# Fitting a minibinder to a Chloroflexota nucleotidyltransferase domain

The binder covers one helix of its target, a nucleotidyltransferase domain-containing protein from Chloroflexota, along with a neighbouring strand and loops. This surface mixes exposed leucine and isoleucine side chains with many acidic ones.

Target sequence: MAAKTKFVVKLLPNEKKAVREFLAAMNLAYGGVIQSASLFGSKARGDWTQDSDIDIVLVVAGDDHQIRREMIHLLSEIELNYDVLLDVRVISAERWQYYADIKAGLYQNITRDAVPIRMYKKRINSLSRAG

Starting binder, 73 residues: MTFEEVWEAFKREVREILRENPNASLKELLTFIYLYYQDEVKHLLNYAERMRFLMLFKKLWKEIQEEHRRKHG

Co-folded model of the target and the binder:
Amino acid sequence: MAAKTKFVVKLLPNEKKAVREFLAAMNLAYGGVIQSASLFGSKARGDWTQDSDIDIVLVVAGDDHQIRREMIHLLSEIELNYDVLLDVRVISAERWQYYADIKAGLYQNITRDAVPIRMYKKRINSLSRAG
Amino acid sequence: MTFEEVWEAFKREVREILRENPNASLKELLTFIYLYYQDEVKHLLNYAERMRFLMLFKKLWKEIQEEHRRKHG
């Protein structure tokens, strides 16, 4: 039996916009502490359940409680503005490493199928920076 | 629970959040309400119900914003 092939991620245009804007806002607020952002779950696997949440994990340095509170606010605005459903998990790098060490099922499931999401930033200015 | 029962229970909790936090900002209120939704409500609803819930919550939130501006404007 052939090994299971990783499926191509498929997000609708409004879903891509929502994820991009959510992550841009998080990066603006917390970019210095966000170590990774990944899509996981059925959307990342290419599972054809057409009606499913968009699952995202953010691994962050430091205190994830404050970041989660601000994330929830941004999440509400994005979901309300784009009519999309996001399921976002914020996990400290320390807790994430712990899950890796014990081979937690959640960690293994996420890392097996995860698709990194680019934390894209628009170039601000190429001419005003003086060396 | 039916969708209608979940929605009515949610509205009741929203009223409690508003009553318990008379001086909270709109940002704080939305955060409290959405935390309750995420932690206590979302898992009770399937995808179609979550989409319907979102549409209803958009209307409720507009009403909350209007009332908040009247109280604190």
């Amino acid at each position: 039996m052939a090994a299971k092939t990783k499926f191509v991620v498929k997000l609708l245009p409004n879903e891509k916009k929502a994820v991009r804007e959510f992550l841009a806002a998080m990066n603006l607020a917390y970019g210095g502490v966000i170590q990774s952002a990944s899509l996981f779950g059925s959307k990342a696997r290419g599972d054809w359940t057409q009606d499913s949440d968009i699952d995202i994990v953010l691994v962050v340095a430091g205190d994830d409680h404050q970041i989660r509170r601000e994330m929830i606010h941004l999440l509400s605005e994005i979901e309300l503005n784009y009519d999309v459903l996001l399921d976002v998990r914020v996990i400290s790098a320390e807790r994430w490493q712990y899950y890796a060490d014990i081979k937690a099922g959640l960690y293994q499931n996420i890392t097996r199928d995860a698709v990194p999401i680019r934390m894209y930033k628009k170039r601000i200015n190429s001419l005003s920076r003086a060396g | 629970m039916t969708f209608e029962e979940v929605w009515e229970a949610f509205k009741r909790e929203v009223r409690e959040i508003l009553r318990e936090n008379p001086n909270a900002s709109l940002k704080e209120l939305l955060t409290f309400i959405y935390l309750y939704y995420q932690d206590e409500v979302k898992h009770l609803l399937n995808y179609a119900e979550r989409m319907r819930f979102l549409m209803l919550f958009k209307k409720l939130w507009k009403e909350i914003q209007e009332e908040h501006r009247r109280k604190h404007g």

All structures and outcomes here are computed, and none has been tested at the bench. Each step makes swaps in the incumbent, the best binder so far, and is judged against it.

## Step 1: Y34Q/L54E

Q: Is Y34Q/L54E predicted to enhance binding?

A: No, predicted binding falls sharply. In the incumbent, Tyr34 lies against target Ile72, Leu75 and Ser76 and hydrogen-bonds to Glu79, while binder Leu54 meets target Glu79, Leu80 and Asp83. The variant cannot be placed reliably. Lost packing and a new negative charge among acids are both plausible causes.

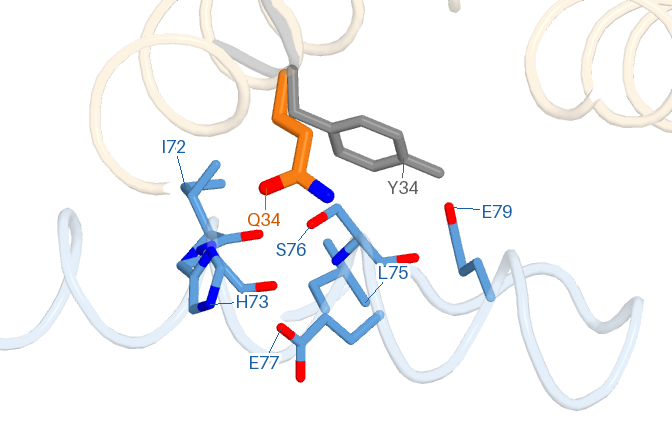
Y34Q overlaid on the earlier pose, with the old side chain gray, the new one orange and target residues, including Ile72 and Glu79, blue. Only one of the repeated predictions is pictured each time, with dashes for its possible hydrogen bonds; the text follows the consensus of the predictions, so the two can differ.

## Step 2: K42L/Y47R

Q: Does K42L/Y47R show enhanced computed affinity over the incumbent?

A: Yes, computed affinity is enhanced, and both swaps carry forward. Binder position 42 gives up salt bridges to target Asp53 and Asp87, and position 47 keeps target Ser52 but loses Asp51 and Leu85. Packing also shifts elsewhere. Arginine may suit the acidic loop, but the contacts do not explain the gain.

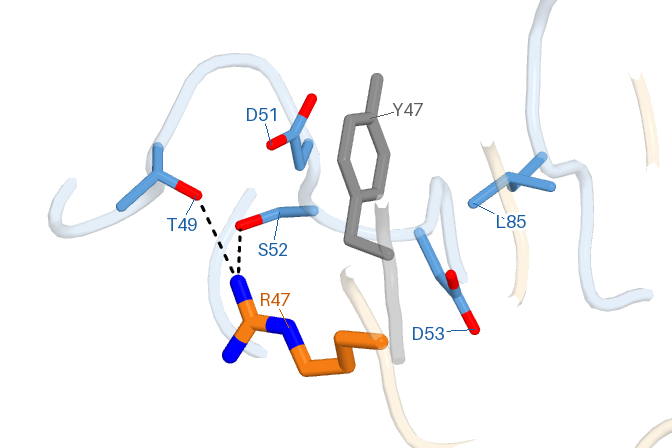
Y47R beside target Asp51, Ser52, Asp53 and Leu85.

## Step 3: Q38E/R50M/L54I

Q: Is Q38E/R50M/L54I predicted to bind more strongly?

A: No, it is predicted to bind far more weakly, with no dependable docking. Methionine cannot reproduce binder Arg50's salt bridge to target Asp53, Q38E puts an acid near target Glu79, and L54I reshapes a side chain resting on target Leu80. Any of these could contribute.

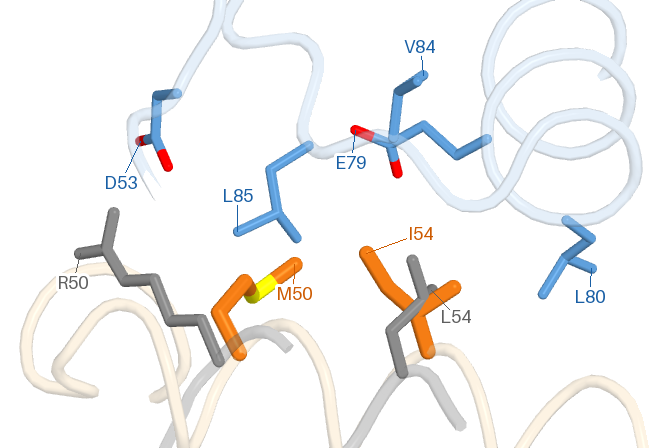
L54I and R50M overlaid on the earlier pose, near target Asp53, Leu80 and Leu85.

## Step 4: Q38F/A48E

Q: Before I order Q38F/A48E, is it expected to hurt binding?

A: Yes, modelled binding suffers badly. Binder Gln38 only grazes target Arg68, Ile72, Leu75 and Glu79, and binder Ala48 has no lasting contact. The variant's position is uncertain, leaving open whether the bulky ring or the added charge is responsible.

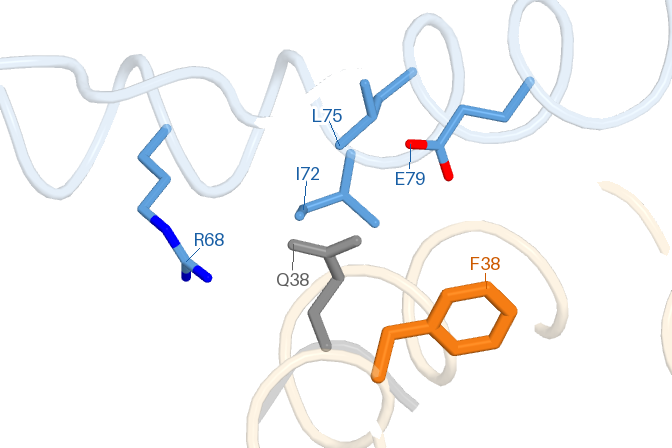
Q38F overlaid on the earlier pose, near target Arg68, Ile72, Leu75 and Glu79.

## Step 5: E13K/R47Y/R50K

Q: Should I expect E13K/R47Y/R50K to boost binding?

A: Yes, a boost is predicted, and all three swaps are kept. The binder's restored Tyr47 again covers target Asp51, Ser52 and Leu85, and its Lys50 preserves arginine's salt bridge to target Asp53. Binder position 13 makes no steady contact either way, though a positive charge may complement this acidic surface. No single swap can take the credit.

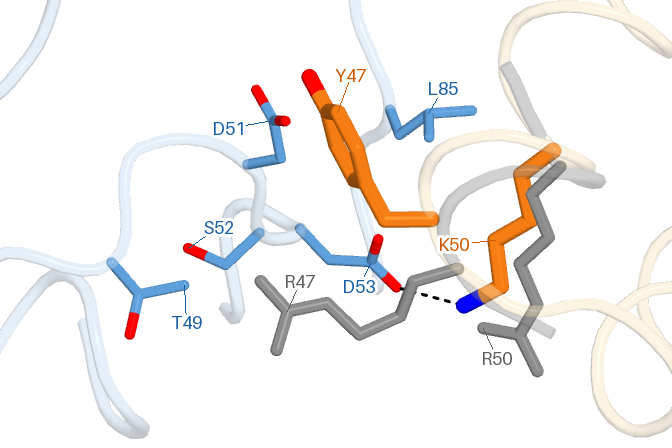
R47Y and R50K beside target Asp51, Ser52, Asp53 and Leu85.

## Step 6: L35K/Q38E/Y47W

Q: Does L35K/Q38E/Y47W enhance modelled binding?

A: No, it greatly reduces modelled binding, and no convincing complex forms. Binder Leu35 rests on target Arg69 and Ile72, where lysine could be repelled. Q38E brings charge beside target Leu75, and tryptophan may be too large for binder Tyr47's place against the loop.

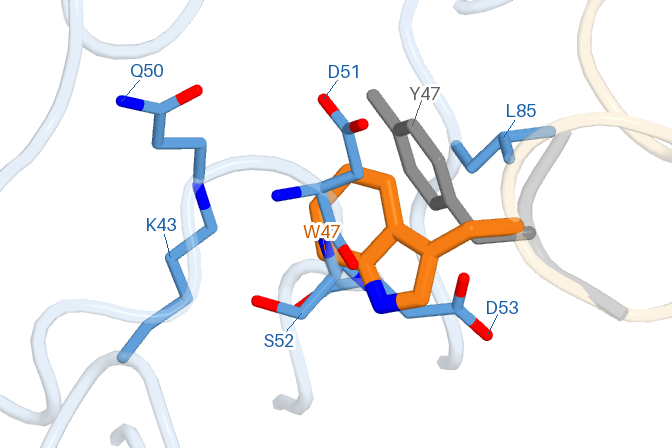
Y47W overlaid on the earlier pose, near target Asp51, Ser52 and Leu85.

## Step 7: A24G/Q38F

Q: Does A24G/Q38F show higher predicted affinity than the incumbent?

A: No, predicted affinity is diminished. Binder Phe38 reaches target Ile72 as well as the Leu75 that glutamine touches, but binder Leu30 loses target His73. Glycine may loosen a binder loop that makes no steady target contact. Extra packing at one spot does not ensure a better design.

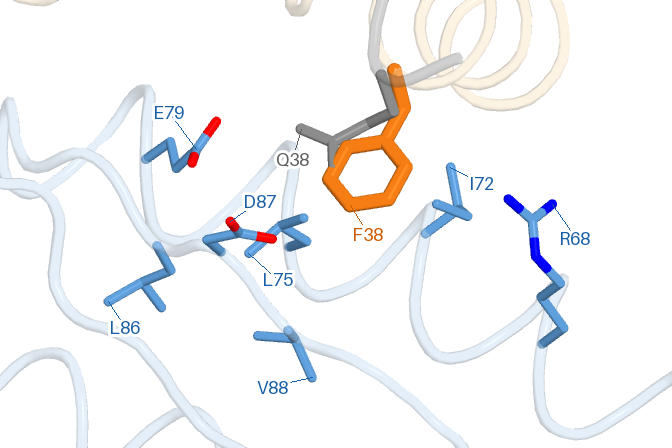
Q38F among target Ile72, Leu75 and Glu79.

## Step 8: Y34F/Q38D/L54V

Q: Is Y34F/Q38D/L54V predicted to bind more tightly?

A: No, the prediction is much weaker binding, without a trustworthy placement. Y34F removes the hydroxyl that bonds to target Glu79, Q38D sets an acid by target Leu75, and L54V shortens the reach toward target Leu80. Their effects cannot be separated.

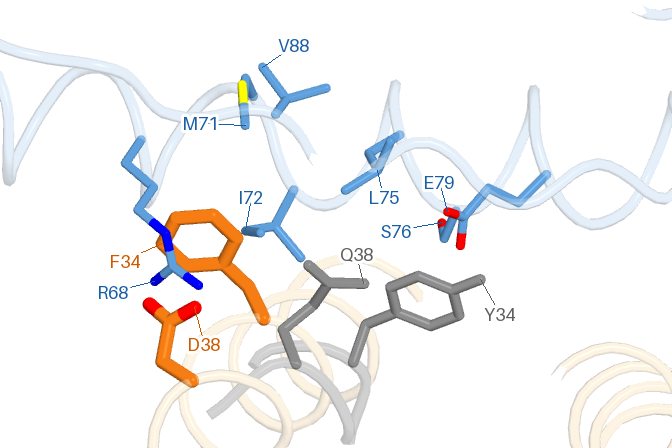
Y34F and Q38D overlaid on the earlier pose, near target Ile72, Leu75 and Glu79.

## Step 9: L30H/Y47H

Q: Before L30H/Y47H goes on the order sheet, does it help or hurt?

A: Predicted binding suffers greatly. In the incumbent, Leu30 sits on target His73 and Ser76, while its Tyr47 spans the target's loop and strand. More polar histidines may weaken both patches, though the variant docks too uncertainly to show this.

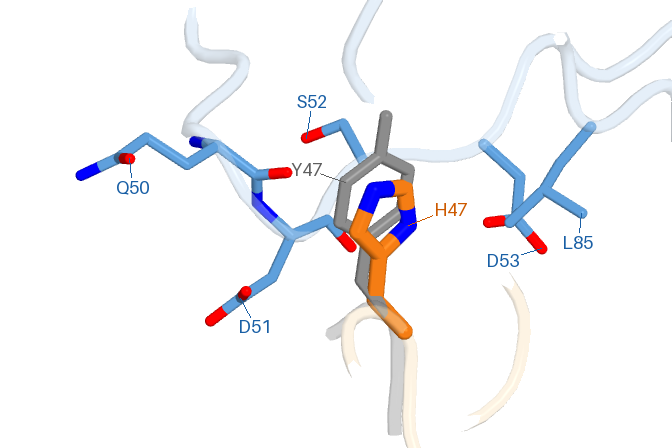
Y47H with target Asp51, Ser52 and Leu85.

## Step 10: Y37K/M51Q

Q: Should I expect a boost from Y37K/M51Q?

A: No, expect a decline. Binder Lys37 gains a salt bridge to target Glu79, which tyrosine only brushes. However, M51Q loosens contact with target Leu85, binder Leu54 leaves target Leu80, and binder Lys58 loses its hydrogen bond to that residue's backbone. The new contacts apparently do not repay the losses.

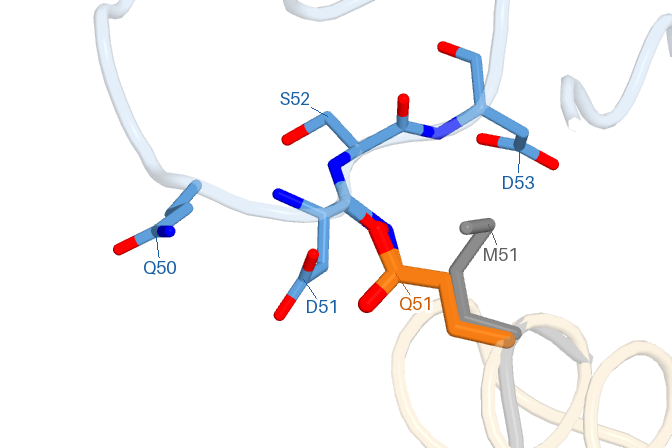
M51Q near target Asp51 and Ser52, with the old binder overlaid on the new pose.

## Step 11: L30Y/Y47T

Q: Is L30Y/Y47T expected to enhance binding?

A: No, computed binding drops steeply, and no clear arrangement emerges. Tyrosine may crowd binder Leu30's spot by target His73 and Ser76, while threonine is probably too short to replace binder Tyr47's ring over target Asp51 and Leu85.

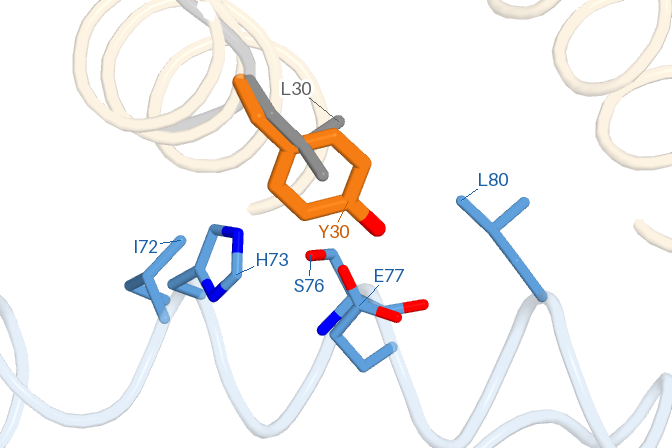
L30Y overlaid on the earlier pose, near target His73, Ser76 and Glu77.

## Step 12: D39Y/M55I/K58I

Q: Does D39Y/M55I/K58I show enhanced modelled affinity?

A: No, modelled affinity is greatly diminished, and the docking is unresolved. The swaps remove two salt bridges, binder Asp39 to target Arg68 and binder Lys58 to target Asp83, and replace binder Met55, which also touches that aspartate. Losing both charge pairs is a plausible cause.

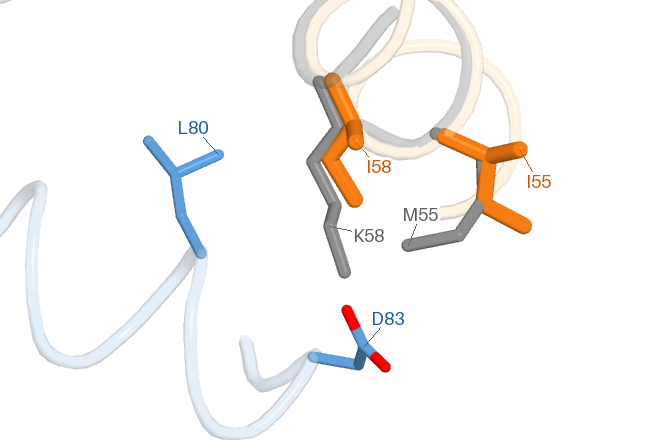
K58I and M55I overlaid on the earlier pose, near target Leu80 and Asp83.

## Step 13: M55K/W61F

Q: Is M55K/W61F predicted to bind more strongly?

A: No, it is predicted to bind more weakly. Binder Lys55 loses methionine's contact with target Asp83 and forms no salt bridge in return. The smaller binder Phe61 gives up tryptophan's light touch on target Leu80. These modest contacts may matter.

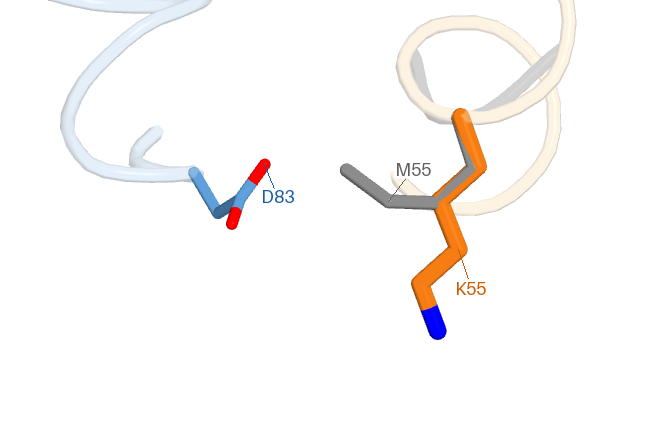
M55K with target Asp83.

## Step 14: K27E/K58R

Q: Before I order K27E/K58R, what is it expected to do to binding?

A: Predicted binding suffers severely, with no settled fit. Binder Lys27 leans on target His73, and binder Lys58 engages both target Asp83 and the backbone of Leu80. Glutamate may be unwelcome by this acidic helix, and arginine keeps the charge but changes the geometry.

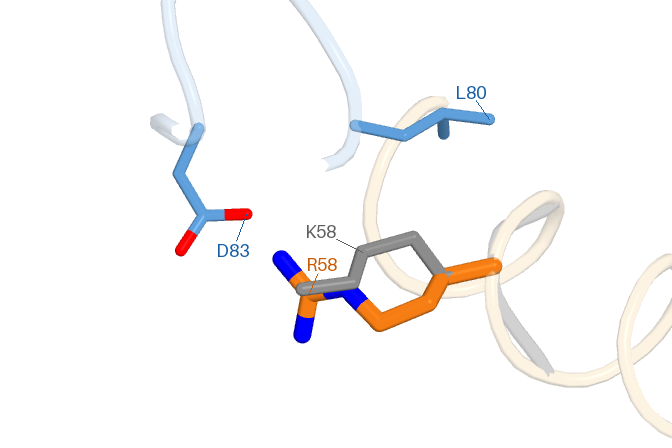
K58R overlaid on the earlier pose, near target Leu80 and Asp83.

## Step 15: Y34A/L42K

Q: Should I expect Y34A/L42K to boost binding?

A: Yes, a boost is predicted, and this becomes the incumbent. Binder Ala34 keeps only target Ile72 from tyrosine's contacts, while binder Lys42 bridges to target Asp87 where leucine has no partner. Binder Leu30, Leu54 and Trp61 gain packing on target Glu77, Glu79 and Leu80 respectively, though binder Lys58 loses its backbone hydrogen bond. Removing the ring may let the helices settle closer, but the restored bridge could also explain the gain.

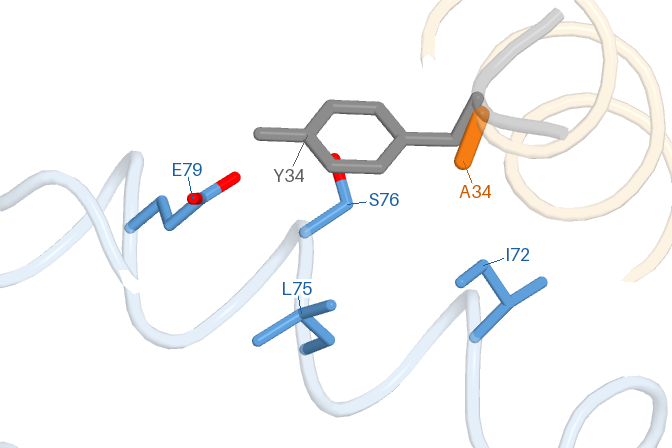
Y34A facing target Ile72, Leu75, Ser76 and Glu79.

## Step 16: L35N/K50R

Q: Does L35N/K50R enhance predicted binding?

A: No, predicted binding is essentially unaltered, so the incumbent stays. Binder Asn35 keeps leucine's contact with target Ile72 and adds a hydrogen bond to the backbone of Arg69, perhaps offset by binder Asp39 losing its bridge to target Arg68. Binder Arg50 pairs with target Asp53 just as lysine does.

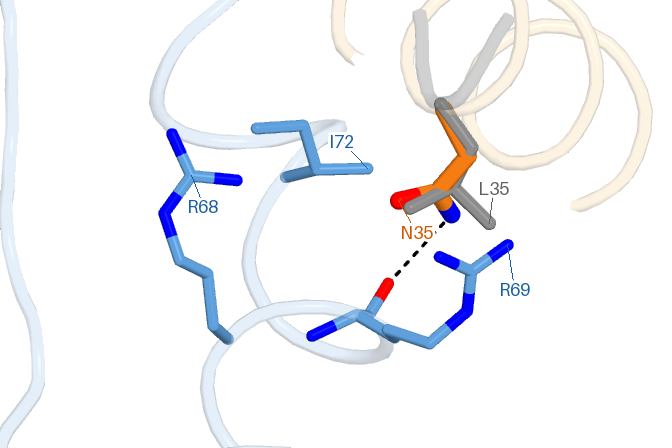
L35N beside target Arg68, Arg69 and Ile72.

## What this target wants

The best design comes from step 15. It differs from the start by E13K/Y34A/R50K and is predicted to bind far better, with a confidently modelled interface.

Final sequence: MTFEEVWEAFKRKVREILRENPNASLKELLTFIALYYQDEVKHLLNYAEKMRFLMLFKKLWKEIQEEHRRKHG

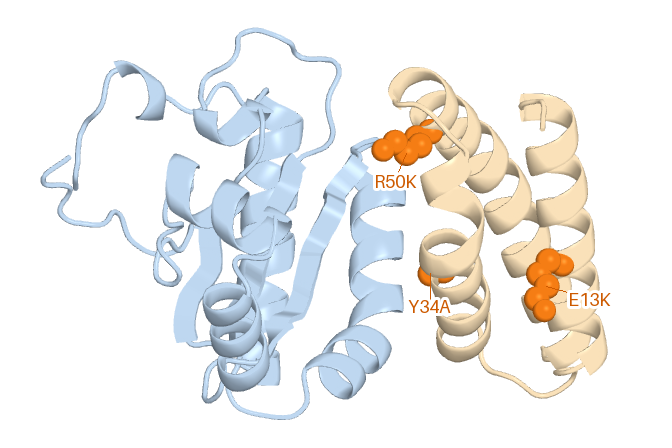
The final complex, with the target pale blue, the binder pale orange and the side chains changed by E13K/Y34A/R50K as orange spheres.

The predictions favor nonpolar packing along the target helix, bordered by matched charges. Binder Leu30 covers target His73, Ser76 and Glu77, binder Ala34 and Leu35 meet target Ile72, and binder Leu54, Phe57 and Trp61 gather around target Leu80. Binder Tyr47 and Met51 cover target Leu85. Around these, binder Lys42, Lys50 and Lys58 pair with target Asp87, Asp53 and Asp83, and binder Asp39 with target Arg68.

On the binder, position 34 needs neither a ring nor a hydrogen bond, position 35 appears to tolerate asparagine, and position 50 accepts lysine or arginine. The predictions disfavor variants that add acids at 27, 38, 48 or 54, put phenylalanine at 38, or replace Leu30, Met51, Leu54, Met55 or Lys58. Tyrosine and arginine at 47 both appear in improved designs, whereas tryptophan, histidine and threonine appear only in much poorer ones. Every step combines swaps, so each of these preferences remains an inference.